# Mutating a minibinder against a twin-arginine translocation pathway signal protein

The target is the twin-arginine translocation pathway signal protein from Alcaligenaceae, possibly a single domain of it.

Target sequence: MNTNPFLASSPTISAPSFYADRQAAAQAVRMALPLIEAAMQDKERVGESGFLYLVIMDPASSPARDQFEEAILYEYAVGDPQHWDADYAAFARGKAYLSWRTGLDSHLVQTAYPQLLQKNDSTLWGTACLDGYVVASSGAHPWYDEAFAMTVAACLKAIVKGRAQTETRGLTL

Starting binder: MSKEKRKRYLRALGRVIEEYNEDEDGMSAAELFRALNRVREAYDSGDDEFIDALLRATTLEEVREVFKEYRQ

This is the structural model for those sequences.
């Protein structure tokens, strides 16, 4: 079995979002960073680690058709990841998977819909589901992870709507 | 010792993530996902040579060569 992650051996998702591409996700994170970084200065209120990891799913992807790893649109590390004291990417990806599969914020699955949990599912809060956008955050207190995830989702939603409203389009894209 | 191995593992994860964040035409998110899983597998199996090689890499191309040379 080939374990080289850079050899193309997995299919891409069947129909990626036309407007929500990597550049849009990167812009959404850039828009949210001043808020996130300012909030993270208050370590007692927001979280002691000083690190945050974001995972953004492709909003056109579907757990019925696509593999989770191929459906990730963008990821980003706040703080220097070479100084990590935990694997924040693994935490954020676990949360993202749960919310991507269920369509629900992870805290809602954990507290109100435990029947949706499967073996090996994340038990953590820290996601946002907004109009089909799924974002996960790990590194802060869970309720701040939720807030940062929602902020990124809202920024991405605005960027995508702006692209759609300002492009000249024919009968099809 | 175990604590030191864990620190090196986390630094290796960080090394790969930095290459993803710095290179606009480099690694896809799917490639990042698989790369971080491979680093975790190396840590879990005690493959210290792979981790050490990854920490010595300073470019995306060097990172890719480590994954190519260390198949397990």
């Amino acid at each position: 079995m080939n374990t080289n992650p850079f050899l193309a051996s997995s299919p891409t998702i069947s129909a990626p979002s036309f407007y929500a591409d990597r550049q849009a996700a990167a812009q959404a994170v850039r828009m949210a960073l001043p808020l996130i970084e300012a909030a993270m200065q208050d370590k007692e209120r927001v979280g002691e680690s000083g690190f945050l990891y974001l995972v953004i799913m492709d909003p056109a992807s579907s757990p019925a058709r696509d593999q989770f790893e191929e459906a990730i649109l963008y990821e980003y590390a706040v703080g220097d990841p070479q100084h990590w004291d935990a694997d924040y990417a693994a935490f954020a990806r676990g949360k993202a998977y749960l919310s991507w599969r269920t369509g629900l914020d992870s805290h809602l699955v954990q507290t109100a819909y435990p029947q949706l949990l499967q073996k090996n599912d994340s038990t953590l809060w820290g996601t946002a589901c907004l109009d089909g956008y799924v974002v996960a955050s790990s590194g802060a207190h869970p309720w701040y992870d939720e807030a940062f995830a929602m902020t990124v989702a809202a920024c991405l939603k605005a960027i995508v709507k702006g692209r759609a409203q300002t492009e000249t389009r024919g009968l099809t894209l | 010792m175990s604590k030191e191995k864990r620190k090196r593992y986390l630094r290796a994860l960080g090394r790969v993530i930095e290459e993803y964040n710095e290179d606009e035409d480099g690694m896809s998110a799917a490639e990042l996902f698989r790369a971080l899983n491979r680093v975790r597998e190396a840590y879990d199996s005690g493959d210290d040579e792979f981790i050490d090689a990854l920490l010595r890499a300073t470019t995306l191309e060097e990172v890719r060569e480590v994954f190519k040379e260390y198949r397990q």

Every structure and binding effect here comes from computer prediction, not measurement.

## Step 1: What does valine do at positions 29 and 35?

The template, meaning the best design so far, gets valine in place of both Ala29 and Ala35. These helix 2 alanines touch the target's Ile72 and Pro5, respectively.

Prediction: The modelled interaction gets much weaker, and no reliable binding position emerges. Branched valine may crowd these sites or strain the helix. The template stays.

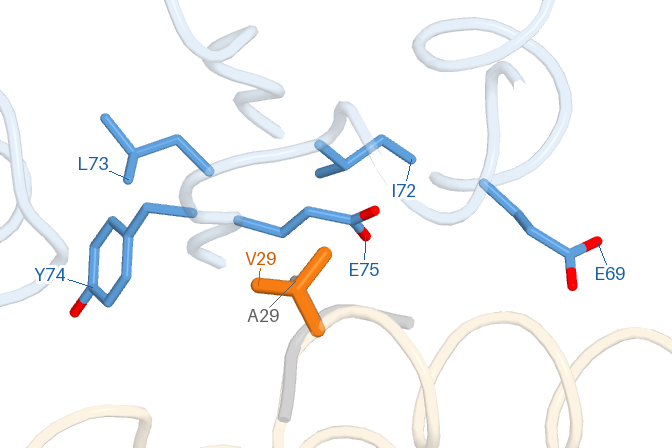
Valine in place of Ala29, overlaid on the template's pose near target Ile72 and Glu75, with the old side chain gray, the new orange and target residues blue. Throughout, dashed lines are the polar contacts of just the one model drawn; some don't hold up in repeat predictions, and the text doesn't count them.

## Step 2: How does a longer amide fare at position 21?

Helix 1 gets glutamine in place of Asn21, which rests against the target's Tyr76.

Prediction: This is a better predicted binder and becomes the template. Gln21 keeps the Tyr76 contact and hydrogen-bonds to the backbone of target Ala77. Its extra methylene probably brings the amide within comfortable reach of that strand.

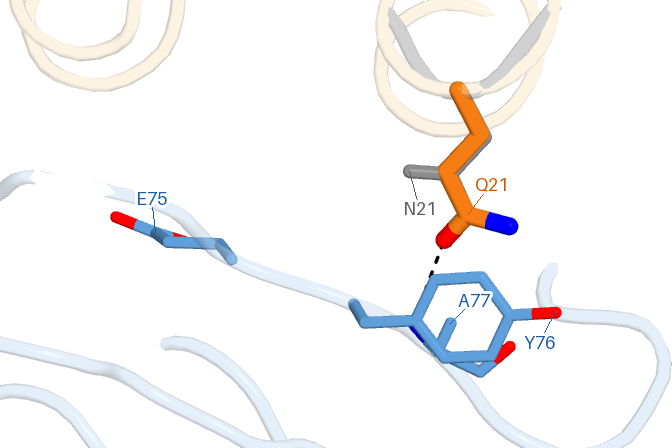
Glutamine in place of Asn21, beside target Tyr76 and Ala77.

## Step 3: What about asparagine at 21 with lysine at 36?

Asparagine returns in place of Gln21, the partner of target Tyr76 and Ala77. Helix 2 gets lysine in place of Leu36, which touches target Arg93.

Prediction: The pair is predicted to impair binding severely and is dropped. Asn21 bonds to the target backbone at Glu75 and Ala77. Lys36 forms a salt bridge with Glu75 and a hydrogen bond with Tyr53, but sits near positively charged Arg93. The loss exceeds step 2's gain, so lysine probably contributes.

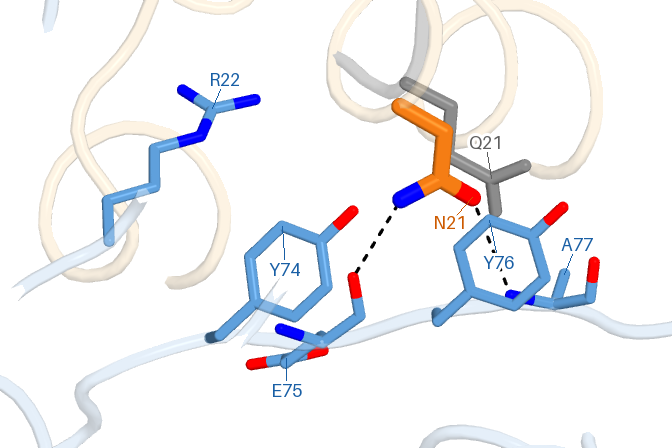
Asparagine in place of Gln21, near target Glu75, Tyr76 and Ala77.

## Step 4: What follows from arginine at 18 and serine at 37?

The binder gets arginine in place of Glu18, which hydrogen-bonds to target Gln82 but lies near negatively charged Asp80. It also gets serine in place of Asn37, which grazes target Arg93.

Prediction: Together they are predicted to stabilize the complex, and both enter the template. Arg18 lies against Pro81 and Gln82, while Ser37 makes no lasting contact. Relief of charge repulsion may help, though neither mutation is tested alone.

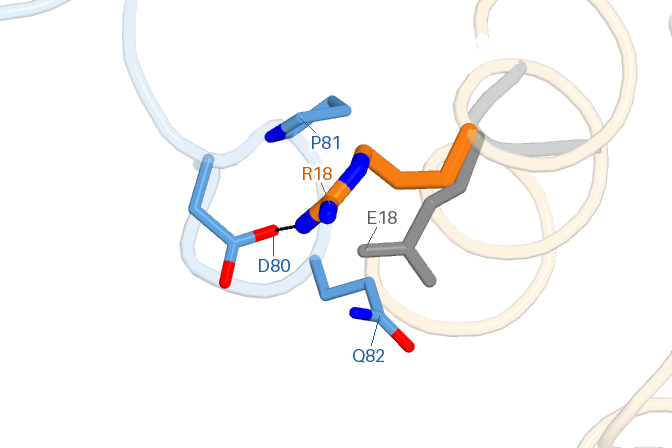
Arginine in place of Glu18, near target Asp80, Pro81 and Gln82.

## Step 5: What does a large ring do at position 64?

Helix 4 gets tryptophan in place of Arg64, which only brushes the target's Phe6.

Prediction: Modelled binding is about the same, so Arg64 stays. The tryptophan meets target Asn4, Phe6 and Leu7, but extra contact with this loop apparently adds little.

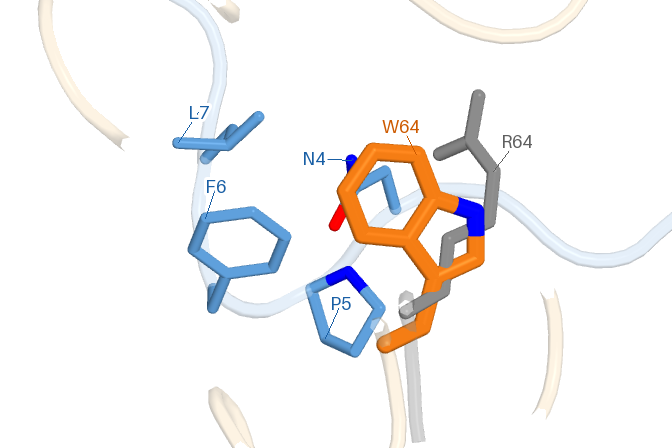
Tryptophan in place of Arg64, beside target Asn4, Phe6 and Leu7.

## Step 6: Does the charge at position 11 matter?

This step puts methionine in place of Arg11, a helix 1 residue leaning on target Gln82.

Prediction: Little changes in the modelled interaction, and the template stands. Methionine only skims Gln82, suggesting that neither the charge nor this contact matters much.

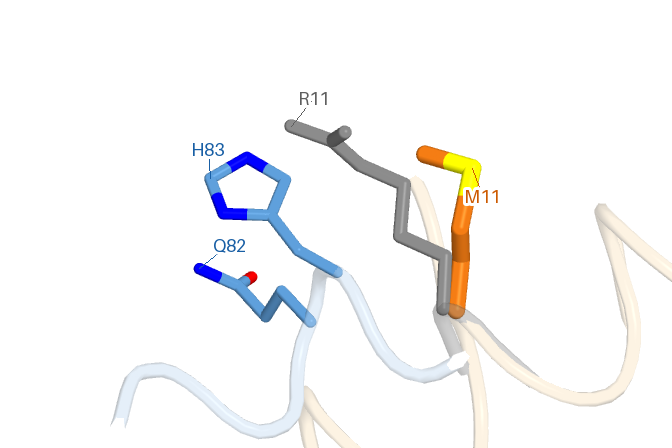
Methionine in place of Arg11, near target Gln82 and His83.

## Step 7: Are leucine and isoleucine interchangeable at 36?

The binder gets isoleucine in place of Leu36, now in light contact with target Ala89 and Arg93.

Prediction: The variant is a far poorer predicted binder and is discarded. Ile36 presses on Arg93, the binder shifts, and its Tyr20 loses a hydrogen bond to target Arg22 and contact with Tyr74. Branching next to the backbone may disturb how helix 2 sits.

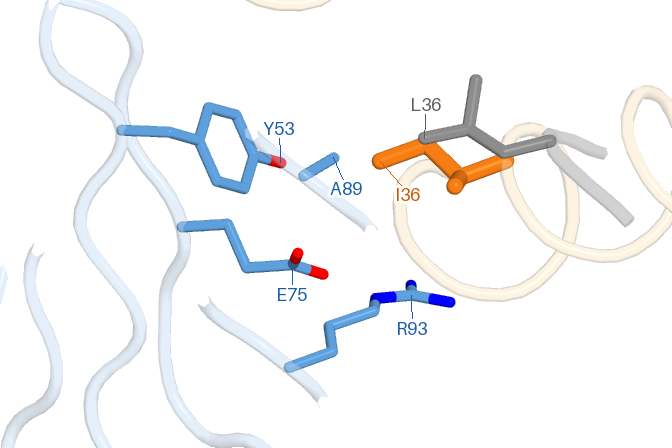
Isoleucine in place of Leu36, near target Ala89 and Arg93.

## Step 8: What happens when two loop residues change?

The binder gets proline in place of Gly26 and glutamate in place of Thr58. Neither original residue touches the target consistently.

Prediction: The modelled interaction gets weaker, so neither is kept. Pro26 meets target Arg22, while binder Tyr20 loses its hold on that residue. Glu58 finds no partner. Rigid proline may reshape the loop, but its effect is not isolated.

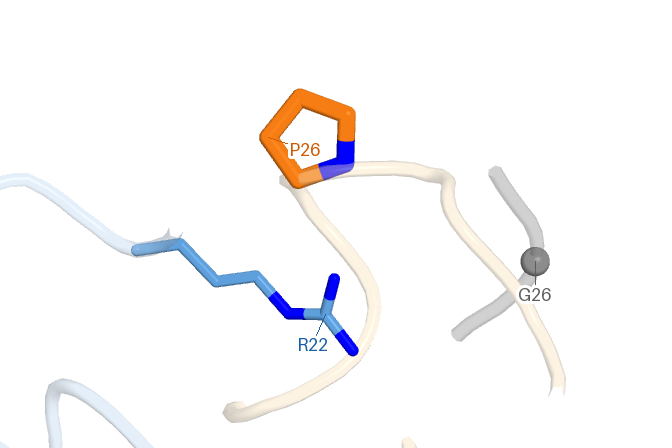
Proline in place of Gly26 near target Arg22, with the old binder overlaid on the new pose.

## Step 9: How does helix 2 respond to bulkier residues?

It receives leucine in place of Ala30, which touches target Glu70, and phenylalanine in place of Leu32, which touches target Glu75.

Prediction: These mutations are predicted to destabilize the complex and are set aside. Both contacts persist and Leu30 also reaches Glu69, but the binder moves and its Tyr20 leaves target Arg22. The added bulk may force that shift.

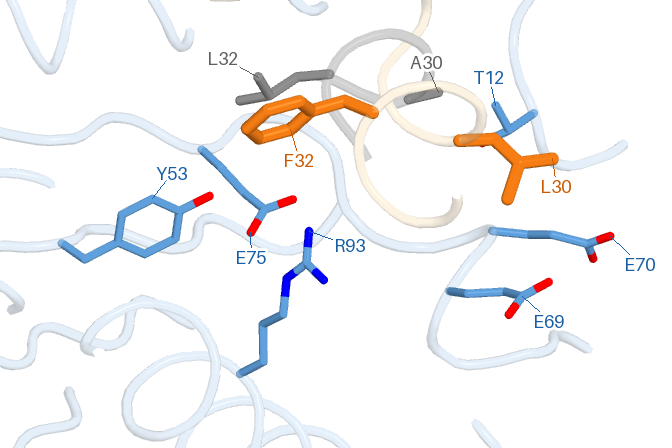
Leucine in place of Ala30 and phenylalanine in place of Leu32, near target Glu69, Glu70 and Glu75.

## Step 10: How do lysine and arginine compare at 6?

Helix 1 gets lysine in place of Arg6, which hydrogen-bonds to the backbone of target Asp85.

Prediction: Binding is predicted to stay roughly level, and Arg6 remains. Lysine makes no lasting contact, so the bond seems dispensable, perhaps because water competes for it.

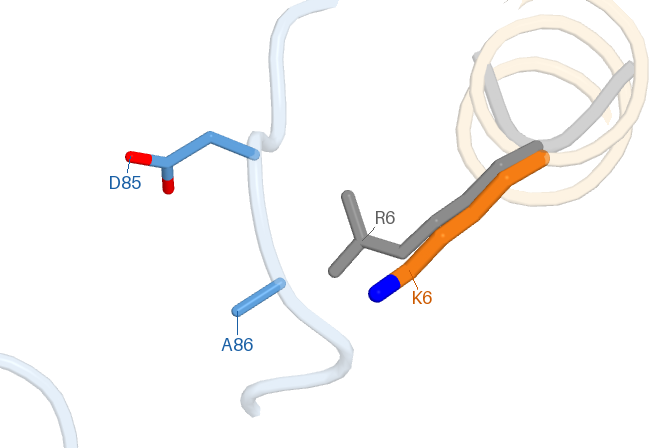
Lysine in place of Arg6, near target Asp85 and Ala86.

## Step 11: What do lysine at 19 and serine at 33 change?

The binder gets lysine in place of Glu19, which has no regular target partner, and serine in place of Phe33, which nestles among target Phe68, Glu69, Ile72 and Arg93.

Prediction: A much poorer predicted binder results, leaving the template unchanged. Ser33 retains only Glu69, and Lys19 stays clear of the target. Losing the ring's hydrophobic packing is the likelier cause, though the mutations come together.

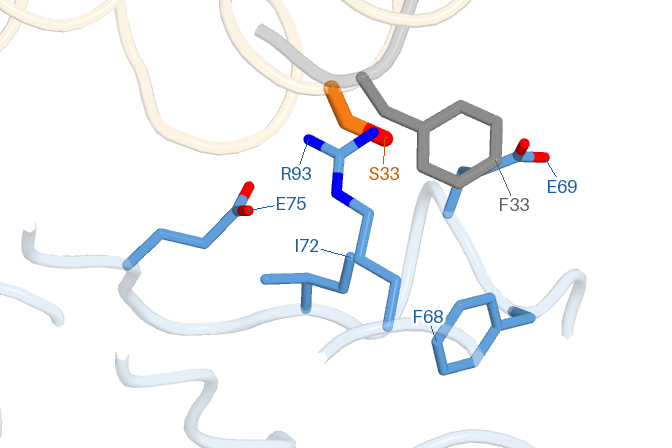
Serine in place of Phe33, near target Phe68, Glu69, Ile72 and Arg93.

## Step 12: How does a polar residue fare at 13?

Helix 1 gets glutamine in place of Leu13, which sits against target Asp87.

Prediction: The modelled interaction is essentially unchanged, and Leu13 stays. Glutamine hydrogen-bonds to Asp87, plausibly an even trade for leucine's packing.

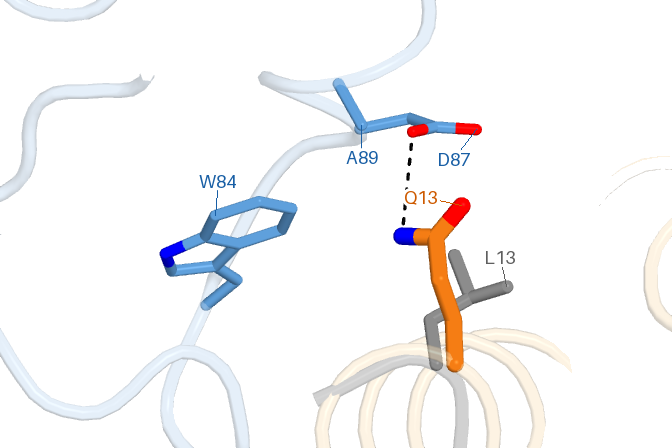
Glutamine in place of Leu13, beside target Asp87.

## Step 13: What if position 10 shrinks and 35 grows?

The binder gets valine in place of Leu10, which spans target Asp85, Ala86 and Asp87, and leucine in place of Ala35, now grazing target Phe6.

Prediction: This combination is predicted to destabilize the complex greatly and is dropped. Val10 touches Trp84 instead, and Leu35 still only grazes Phe6. Valine may be too short, or position 35 may lack room, which would also fit step 1.

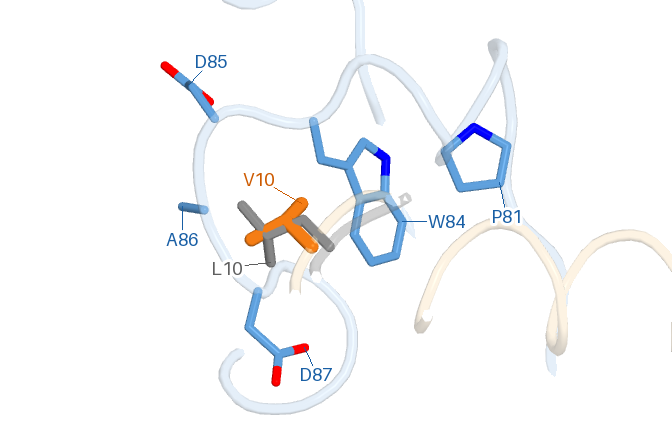
Valine in place of Leu10, near target Trp84, Asp85, Ala86 and Asp87.

## Step 14: What does a hydrophobic residue do at 31?

Helix 2 gets leucine in place of Glu31, which lies against target Phe6.

Prediction: Leucine is predicted to impair binding, so Glu31 stays. Leu31 meets target Pro5, Ser10 and Pro11, while binder Glu24 loses its backbone hydrogen bond to target Arg22. The target's N-terminal loop may rearrange at a cost to contacts elsewhere.

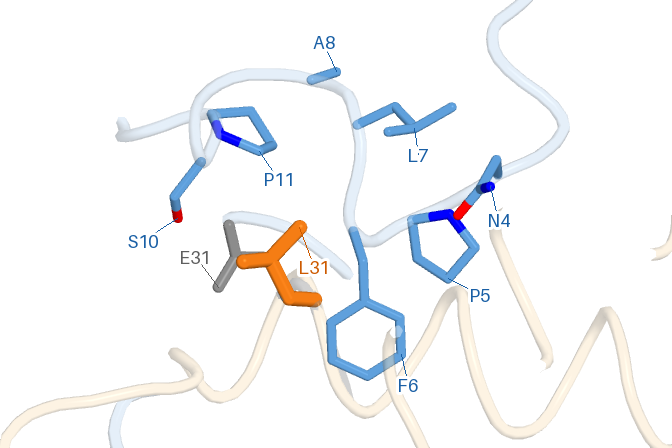
Leucine in place of Glu31, near target Pro5, Phe6, Ser10 and Pro11.

## Step 15: How does an aromatic residue fare at 18?

The binder gets tryptophan in place of Arg18, which runs along target Pro81 and Gln82.

Prediction: The modelled interaction gets weaker, and arginine is retained. Tryptophan keeps Gln82 but loses Pro81. A flexible, positive side chain probably suits this loop, with its acidic Asp80, better than a rigid ring.

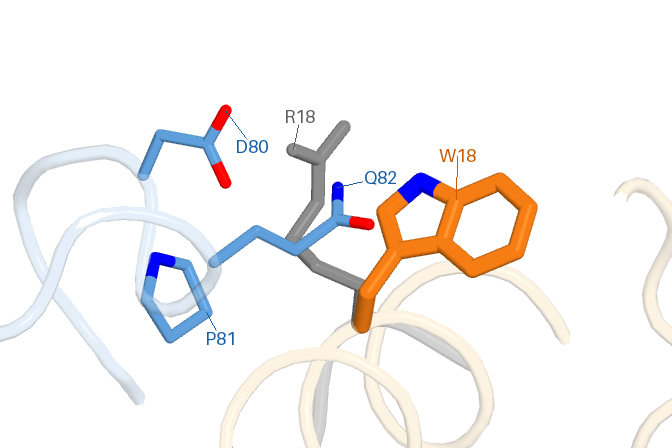
Tryptophan in place of Arg18, near target Asp80, Pro81 and Gln82.

## Step 16: Does the amide at 21 matter?

This step puts valine in place of Gln21, which touches target Tyr76 and bonds to the Ala77 backbone.

Prediction: Valine makes a far poorer predicted binder and is discarded. It touches only Tyr76, and neighboring binder Tyr20 loses target Arg22. Short and nonpolar, it cannot make the hydrogen bond that likely steadies this end of helix 1.

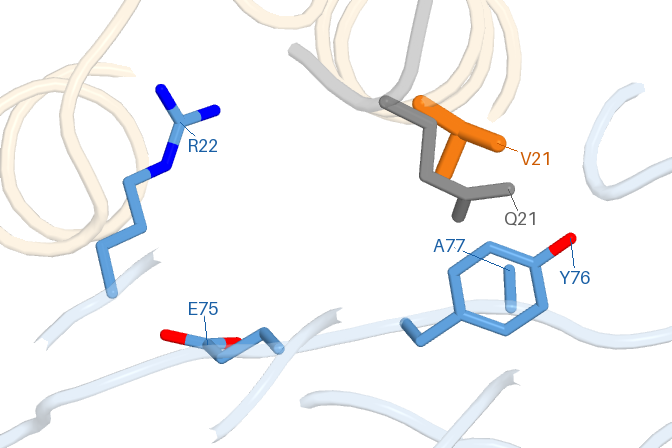
Valine in place of Gln21, near target Arg22, Tyr76 and Ala77.

## Step 17: What does a ring do at position 36?

The binder gets phenylalanine in place of Leu36, which lightly touches target Ala89 and Arg93.

Prediction: Predicted binding holds about steady, and the template stands. Phe36 settles against Trp84, Ala89 and Arg93. The site seems to accept bulk, supporting the idea that isoleucine's problem is its branching.

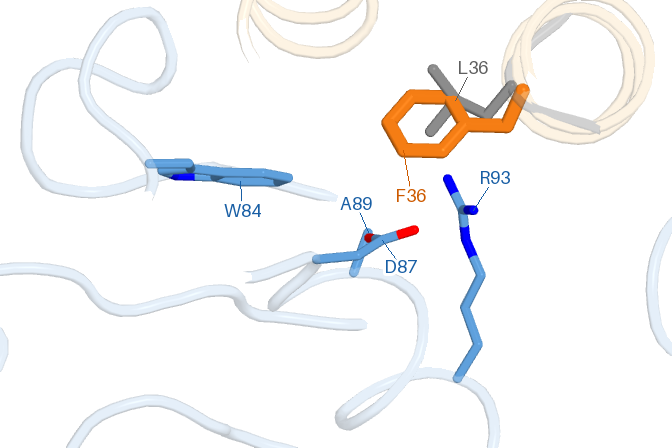
Phenylalanine in place of Leu36, among target Trp84, Ala89 and Arg93.

## Step 18: What about tyrosine at 34 and tryptophan at 67?

The binder gets tyrosine in place of Arg34, which forms a salt bridge with target Glu70, and tryptophan in place of Phe67, which rests on target Pro5 and Phe6.

Prediction: The pair is predicted to impair binding and is not kept. Tyr34 touches Glu69 without replacing the salt bridge, and Trp67 has no stable target contact. Either loss could be responsible.

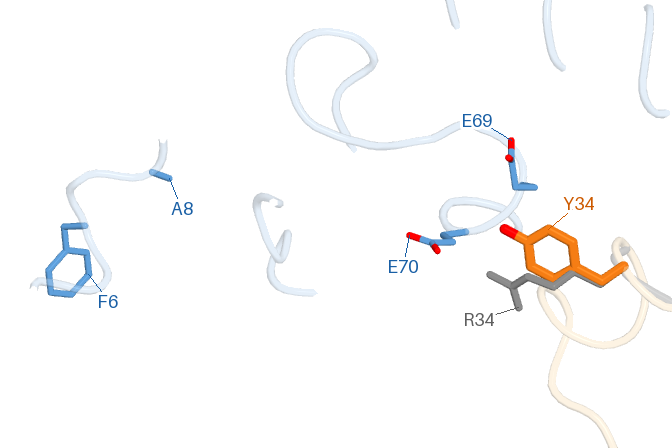
Tyrosine in place of Arg34, near target Glu69 and Glu70.

## What does this target want from a binder?

The best design comes from step 4 and carries Arg18, Gln21 and Ser37. It is a far better predicted binder than the start, with a confidently modelled interface.

Final binder: MSKEKRKRYLRALGRVIREYQEDEDGMSAAELFRALSRVREAYDSGDDEFIDALLRATTLEEVREVFKEYRQ

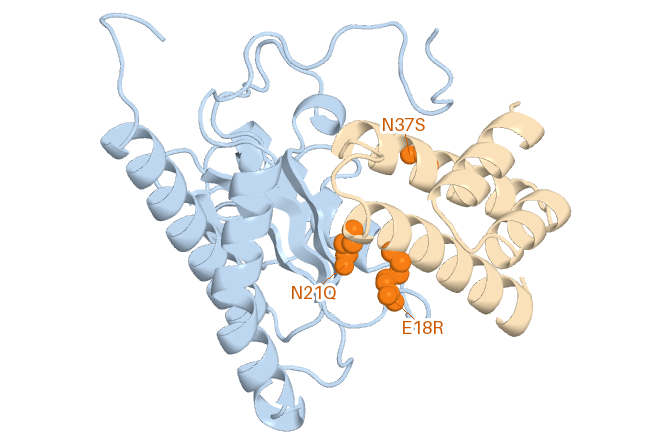
The final complex, with the target pale blue, the binder pale orange and side chains that differ from the start as orange spheres.

On binder helix 1, the predictions favor glutamine at 21, reaching the target's Ala77 backbone, and arginine at 18, beside Pro81 and Gln82. Binder Ile17 meets target Tyr53, Pro81 and Trp84, while binder Tyr20 holds Arg22, Tyr74 and Glu75. Neither is mutated here, but several poorer predicted binders lose Tyr20's link to Arg22.

With evidence only from paired mutations, the predictions also favor keeping the binder's Leu10 along target Asp85 to Asp87, Phe33 against Phe68 and Ile72, Arg34 opposite Glu70, Phe67 beside Pro5 and Phe6, and small residues at 29, 30 and 35. Position 36 accepts leucine or phenylalanine, and positions 6, 11, 13 and 64 tolerate the substitutions tried.

The predictions argue against valine at 21, isoleucine at 36, tryptophan at 18 and leucine at 31, and probably against lysine at 36 and proline at 26. Above all, they favor preserving how the two helices sit on the target over adding contacts that displace them.